The patch of fibrillarin that this binder covers is built around two helices, whose leucine, isoleucine and alanine side chains lie among loops carrying charged and aromatic residues. Fibrillarin is the 2'-O-methyltransferase that modifies ribosomal RNA.

The target sequence is: MTVDNADGTKTEYRVWNPFRSKLAAGILGGLDNIHIGPGKKVLYLGAASGTSVSHVADIVGPTGLVYAVEFSHRSGRDLINMAKKRTNVIPIIEDARHPHKYRMLVSMVDVVFADVAQPDQARIISMNAHMFLKQGGHIVISIKANCIDSTVDAATVFAREVKKLQEEKIKPREQLTLEPYERDHAMVVGEYRSQKKKEK

The starting design is an 86-residue minibinder: ESIDERFSRAIERFLDDLFVDFEALAARPDPTEDEFDRLLDRARRKFARLQRRYPGSPLGARYVRRFRNVVKFFRQLFAGVLWRRQ

Folding the sequences together gives this model.
């Protein structure tokens, strides 16, 4: 539904389609390679009610796997219900700040996807990457600037978060803002390599 | 507003509309590959019309790549939808 204002401006209703995931927004925004595809294993941090997890599960298909981490009891119930109907989703109702608590449940993964609206998200992502992400694997994250630091401009927040990830052996490969879809949001795709490849 | 800005806005609206159409198809109880192929054929024709409307834009190659990536995303997601409903 589009609302026309008296001054000739418009408000677009379709931008907020409830089926649209953060991953879909990234593709719309111009991400070139999300590294999520058939047969991949994905650790999904901040699974919420499972709507976006279901997109990842459909993409990785029957030979892939999604470990979906969510701490909220309310969202966790919806996630568990969604996972009953998707055999490639393993719900983990735990705090992503404490990956040791689910270490025995998660195998090494190809991708860490994170939609964690917390001030310490770079630390959370890094801890999970160090524990579960294959060498040469990738992270795909969304950053909401106001959740990190609402006192500085969004570009400064994004640069600081990317620097924190680089310090943890996550090399940024793609970065884009999600305007005009979402204000003060960015998506980052990074490559994880905690061990330097040695020439023989 | 530059011709490139008009093209960008038109492409963004086109891609938004395409997502709405795909989501509607994927939400149906019995979506078919033929319906998906027809959706993609319509999308390709619409994209071609947009390119002709804005000839010579230096952004054209970028938007071809973006459209290709969207189609790849839809194919992967639709395959999962069909698998899940078998």
């Amino acid at each position: 539904m589009t609302v026309d204002n008296a001054d000739g401006t418009k408000t677009e209703y379709r931008v907020w389609n409830p089926f649209r995931s953060k991953l879909a927004a990234g593709i719309l925004g111009g991400l070139d390679n999300i590294h999520i595809g058939p047969g991949k294993k994905v650790l999904y941090l901040g699974a919420a009610s499972g709507t976006s997890v279901s997109h990842v599960a459909d993409i990785v298909g029957p030979t892939g796997l999604v470990y979906a981490v969510e701490f909220s009891h309310r969202s966790g119930r919806d996630l568990i219900n969604m996972a009953k109907k998707r055999t490639n989703v393993i719900p983990i109702i735990e705090d992503a700040r404490h990956p040791h608590k689910y270490r025995m449940l998660v195998s090494m993964v190809d991708v860490v996807f994170a939609d964690v609206a917390q001030p310490d998200q770079a630390r959370i992502i890094s801890m999970n990457a160090h524990m579960f992400l294959k060498q040469g694997g990738h992270i795909v994250i969304s950053i909401k600037a106001n959740c990190i630091d609402s006192t500085v401009d969004a570009a400064t927040v994004f640069a600081r978060e990317v620097k924190k990830l680089q310090e943890e052996k996550i090399k940024p490969r793609e970065q884009l803002t999600l305007e005009p879809y979402e204000r003060d949001h960015a998506m980052v795709v990074g490559e994880y390599r905690s061990q330097k490849k040695k020439e023989k | 507003e530059s011709i490139d800005e008009r093209f960008s806005r038109a492409i963004e609206r086109f891609l938004d509309d395409l997502f709405v159409d795909f989501e509607a198809l994927a939400a149906r109880p019995d979506p078919t590959e033929d319906e998906f192929d027809r959706l993609l054929d319509r999308a390709r024709r619409k994209f071609a019309r947009l390119q002709r409307r804005y000839p010579g834009s230096p952004l054209g190659a970028r938007y071809v790549r973006r459209f290709r990536n969207v189609v790849k995303f839809f194919r992967q997601l639709f395959a999962g939808v069909l698998w899940r409903r078998q």

The binder meets the target with its first and third helices. Each variant is made from, and compared with, the running best, initially the starting design. All structures and effects described here are model predictions, and none has been checked by experiment.

## R66F and V81L

What do R66F and V81L do to the binder's third helix? Predicted affinity is far lower. Binder R66 originally hydrogen-bonds to the backbone of target L28 and rests against G30, while binder V81 only grazes target D58. The variant has no reliable placement, possibly because phenylalanine cannot supply arginine's polar interactions.

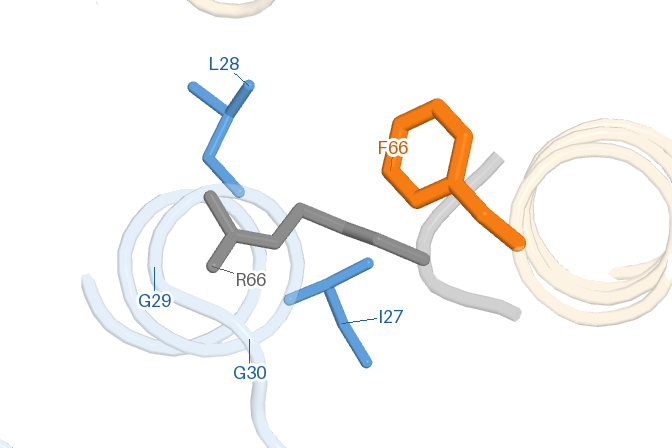
R66F is overlaid on the earlier pose near target L28 and G30, with the old side chain gray, the new one orange and target residues blue. Throughout, dashed lines are the polar contacts of just the one model drawn; a bond that most other predictions lack is treated as absent in the text.

## R13Y and D17T

Does removing two charges with R13Y and D17T matter? Predicted binding is about the same. Binder D17 forms a salt bridge with target R14, while binder R13 puts a like charge nearby. Neither replacement keeps a steady contact, so losing an attraction and a repulsion may cancel out. Neither substitution is kept.

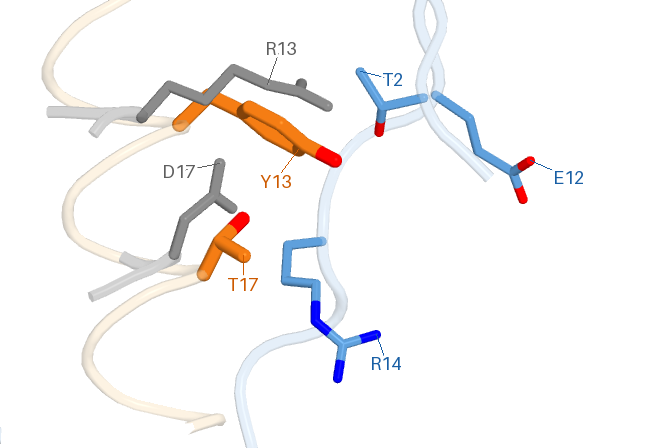
R13Y and D17T are shown with target T2, E12 and R14.

## R13P and V81N

How about R13P with V81N? The calculation strongly disfavors the pair and finds no convincing bound arrangement. Neither original residue offers much favorable contact, so a likely cause is proline disrupting the backbone hydrogen bonds of helix 1.

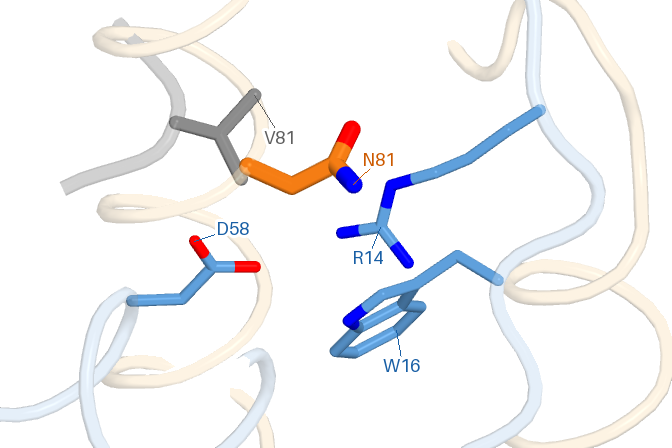
V81N is shown with target R14, W16 and D58.

## N69D and F73D

Can helix 3 take two aspartates, N69D and F73D? They are predicted to impair binding severely, leaving the binder's position uncertain. Binder N69 hydrogen-bonds to target D32, and binder F73 nestles among target L23, A24, I27 and I59. One aspartate would probably face a like charge and the other a greasy surface.

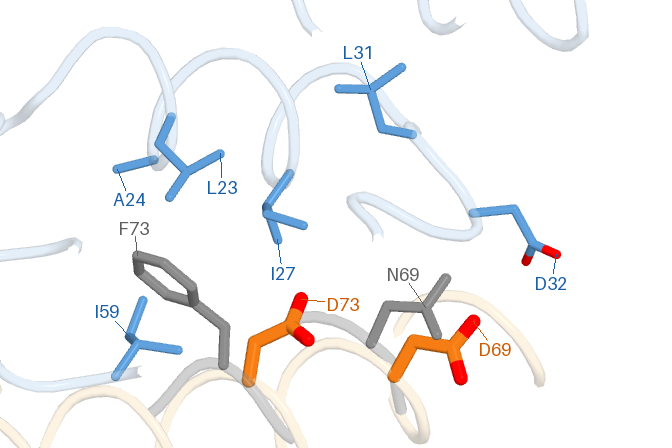
N69D and F73D are overlaid on the earlier pose near target L23, I27, D32 and I59.

## E12M and W83F

What follows from E12M and W83F? Predicted affinity hardly moves, and the running best stays. Binder M12 leans on target Y181, which the glutamate only brushed. Binder F83 keeps target P62 but gives up tryptophan's reach to G61 and N88. A small gain may offset a small loss.

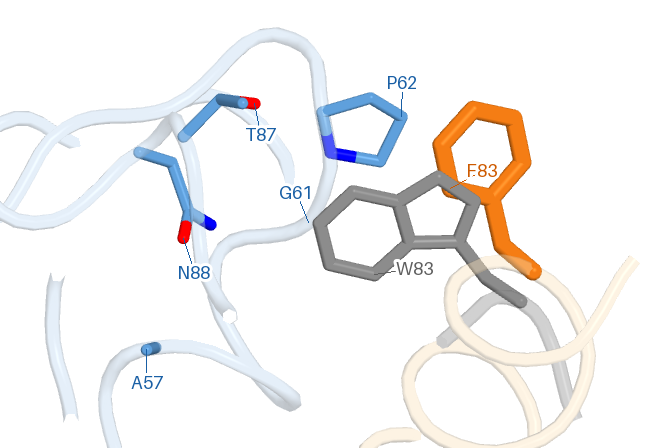
W83F is shown with target G61, P62 and N88.

## Q76F and L77N

What if neighbors trade polarity through Q76F and L77N? Predicted binding is greatly diminished, and no dependable complex emerges. Binder Q76 lies against target P38 and I59, and binder L77 against target H55, D58 and I59. Asparagine plausibly covers I59 less well than leucine, though the bulky phenylalanine could also interfere.

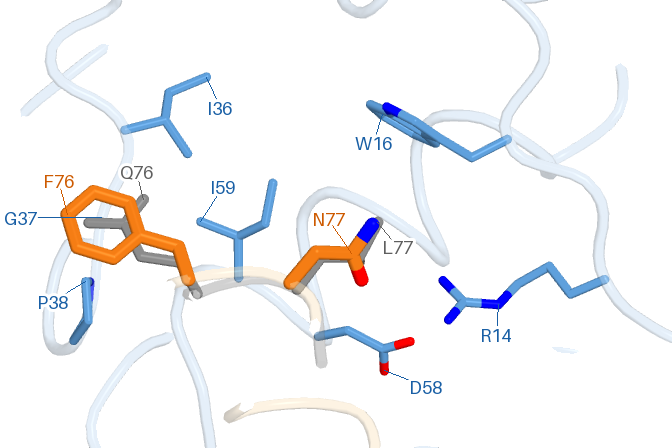
Q76F and L77N are shown with target P38, D58 and I59.

## E12D and N69R

How do E12D and N69R fare? Predicted affinity is much lower. Binder R69 replaces asparagine's hydrogen bond to target D32 with a salt bridge, a backbone hydrogen bond and packing. Meanwhile, binder D12 has no steady contact, and binder R66 leaves target G30. These modest losses do not readily explain so large a drop.

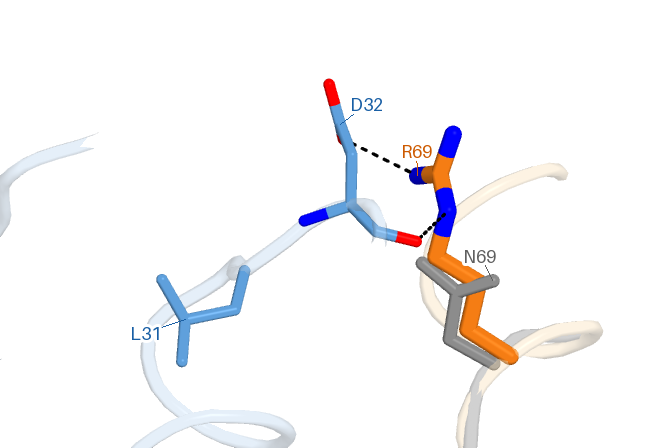
N69R is shown with target L31 and D32.

## F19Y and Q51L

What is the effect of F19Y with Q51L? The pair is predicted to improve binding and becomes the running best. Binder Y19 retains phenylalanine's contacts with target A24 and L28, adds target R20 and hydrogen-bonds to the backbone of target F19. Binder V70 also gains contact with target L28, as binder R66 loses its hydrogen bond there.

Tyrosine seems suited to this border between nonpolar side chains and exposed backbone. Binder position 51, in helix 2, makes no steady target contact either way, though leucine might help the fold.

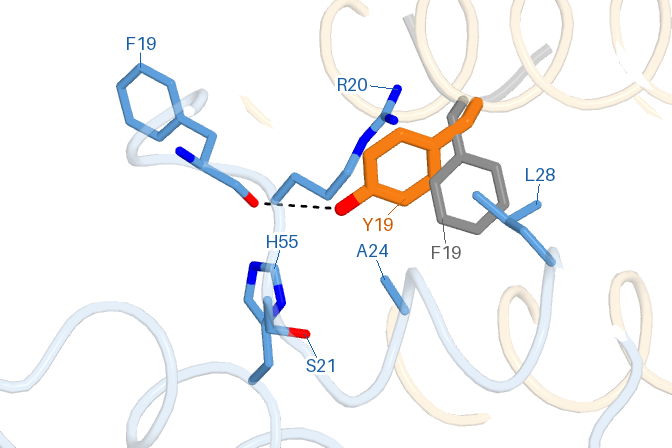
F19Y is shown with target F19, R20, A24 and L28.

## S8N and V70I

Do S8N and V70I make a difference? They are disfavored by the calculation. Binder position 8 stays off the interface, and binder I70 touches target I27 and L28 just as valine does. Elsewhere, two hydrogen bonds to the target backbone appear and three packing contacts vanish, hinting that the extra methyl group shifts the fit.

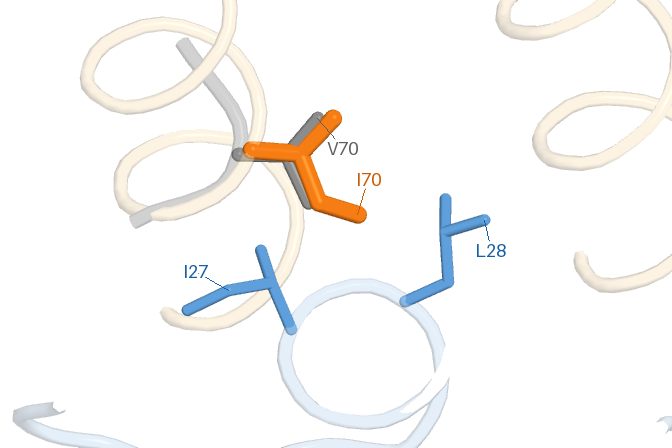
V70I is shown with target I27 and L28.

## E23R and Q76F

What happens when E23R accompanies Q76F? Predicted affinity falls sharply, with no trustworthy docking. Binder E23 hydrogen-bonds to target N17 and touches target F19, so an arginine here might be repelled by neighboring target R20. Q76F, beside target P38 and I59, again shares the suspicion.

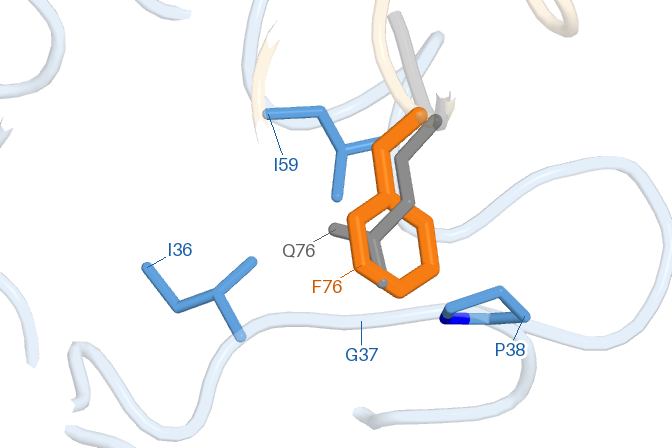
Q76F is overlaid on the earlier pose near target P38 and I59.

## N69S and R84M

Where do N69S and R84M lead? They are predicted to diminish binding. Binder S69 keeps the hydrogen bond to the backbone of target D32 but loses the one to its side chain. Binder M84 lies against target K85 and R86 without arginine's salt bridge to D58. These losses may outweigh any relief from repulsion by target R86.

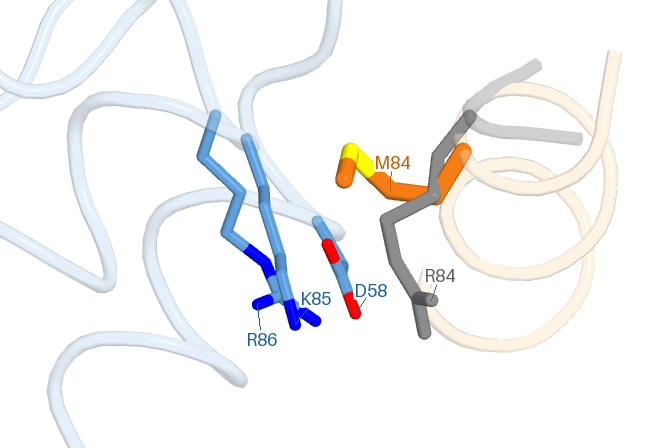
R84M is shown with target D58, K85 and R86.

## D16N and Y19N

Can helix 1 take two asparagines, D16N and Y19N? The calculation heavily disfavors them. Binder N16 merely brushes target Y181, where aspartate made a hydrogen bond. Binder N19 reaches target W16 and keeps L28, but loses R20 and A24, suggesting that a small amide cannot fill the ring's place.

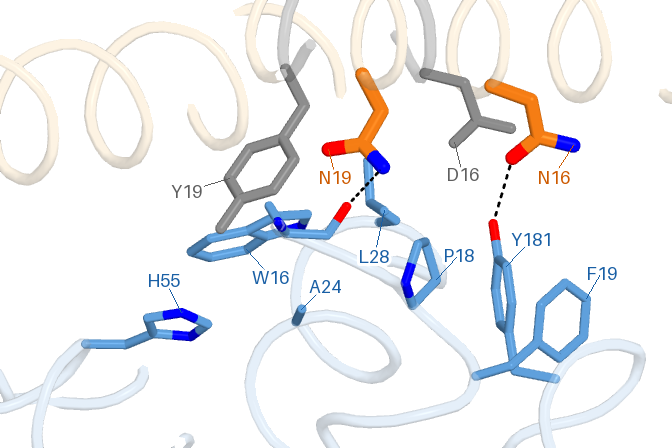
D16N and Y19N are shown with target W16, A24, L28 and Y181.

## Y19E and R66H

What about Y19E with R66H? Predicted binding is badly impaired, and the model cannot place the binder with confidence. Glutamate would bring charge to target A24 and L28, where tyrosine's ring sits. Histidine may also fall short of arginine's contacts with target G29 and G30.

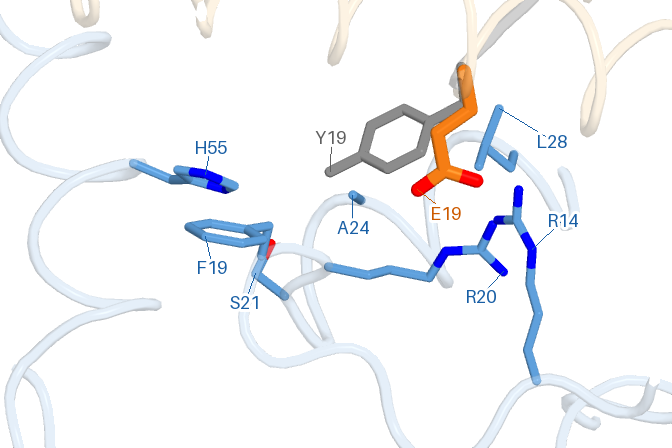
Y19E is overlaid on the earlier pose near target R20, A24 and L28.

## L15G and Y19F

How does L15G combine with the reversal Y19F? Predicted affinity is far lower, with no well-defined complex. Phenylalanine lacks tyrosine's hydrogen-bonding hydroxyl, but the starting design docks with it. That casts suspicion on glycine: binder L15 only skims target L28, yet replacing it could loosen helix 1.

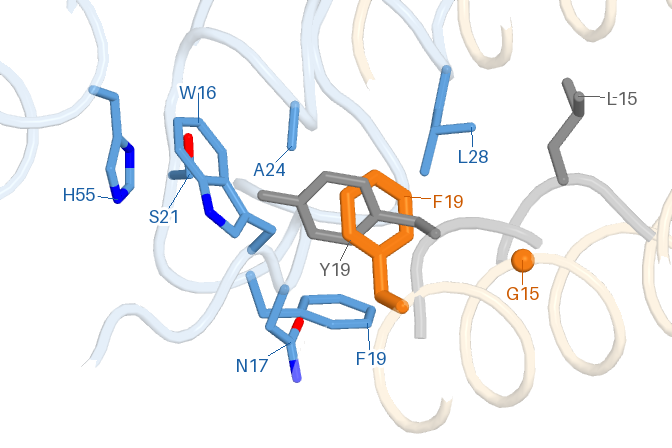
L15G and Y19F are shown with target F19, A24 and L28.

## R66T and F73W

What comes of R66T and F73W? They are predicted to diminish binding greatly, and the bound geometry is unresolved. Tryptophan may be too large for phenylalanine's seat among target L23, A24, I27 and I59, while threonine may be too short to reach target G29 and G30.

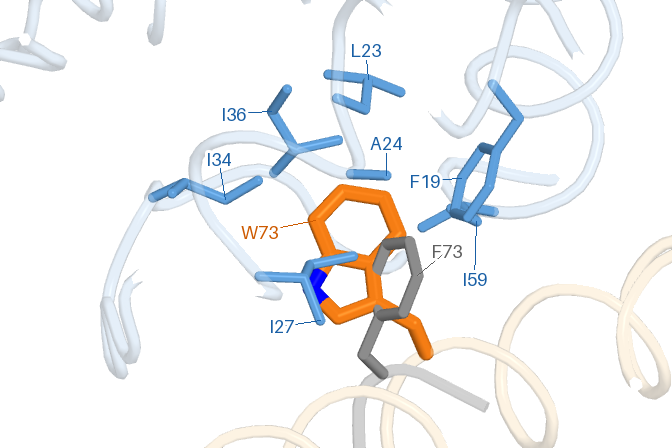
F73W is shown with target L23, A24, I27 and I59.

## D16T and K46E

How does the binder respond to D16T and K46E? The pair is predicted to boost binding and is carried into the running best. Binder T16 still hydrogen-bonds to target Y181 and now rests against target R14 and P18. Binder Y19 moves its backbone hydrogen bond from target F19 to R20 and settles against target P18 and F19, while binder E23 loses its bond to target N17.

Threonine's hydroxyl and methyl groups may suit this partly polar surface. Binder position 46 has no steady target contact before or after, but an indirect contribution remains possible.

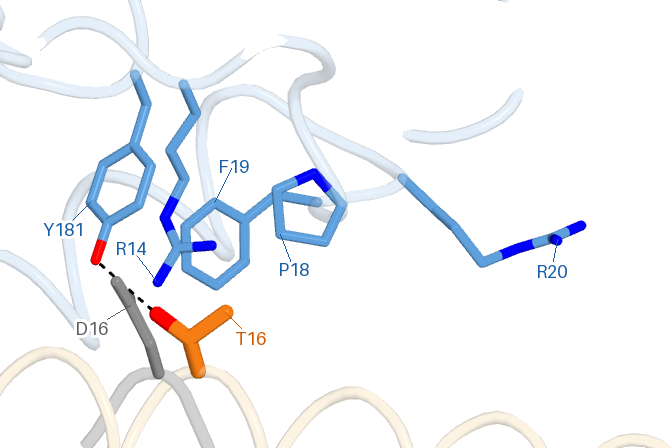
D16T is shown with target R14, P18 and Y181.

## E23W and N69W

What do two tryptophans, E23W and N69W, bring? Predicted affinity is much lower, and no credible placement results. In the running best, binder E23 forms a salt bridge with target R20 and a hydrogen bond with H55, while binder N69 bonds to both the backbone and side chain of target D32. Bulky rings probably cannot reproduce these polar pairings.

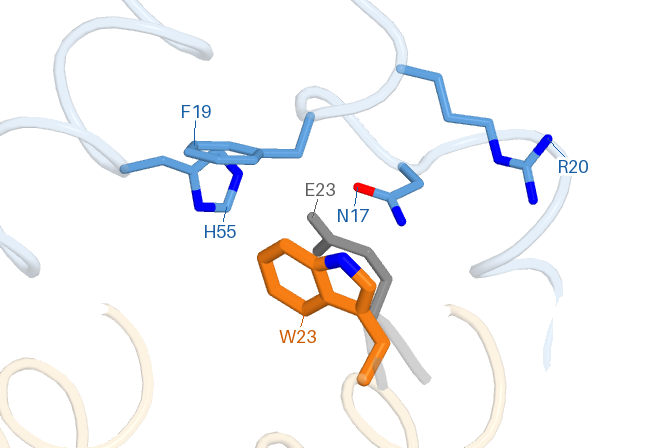
E23W is shown with target N17, F19, R20 and H55.

## What fibrillarin wants from a binder

The best design overall carries D16T, F19Y, K46E and Q51L. Its interface is modelled confidently, and the calculation favors it far above the start.

Its sequence is: ESIDERFSRAIERFLTDLYVDFEALAARPDPTEDEFDRLLDRARREFARLLRRYPGSPLGARYVRRFRNVVKFFRQLFAGVLWRRQ

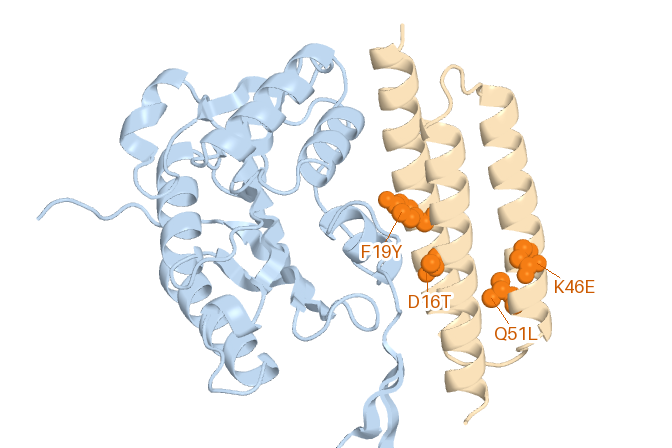
The final complex shows the target in pale blue and the binder in pale orange, with side chains changed from the start as orange spheres.

The predictions favor a nonpolar center, with binder V70, F73 and L77 covering target L23, A24, I27, L28 and I59. On helix 1, they favor side chains that both pack and hydrogen-bond: tyrosine at 19 against the target loop from P18 to R20, and threonine at 16 beside target Y181. Around this center sit matched polar partners: binder E23 for target R20 and H55, binder R65 and N69 for target D32, and binder R84 for target D58. Binder R66 and Q76 also appear worth keeping.

The calculation disfavors variants that add charge or bulk to the center, replace the polar residues at 23, 69 or 84, or put proline or glycine into helix 1. Because the substitutions come in pairs, each preference at a single position remains an inference.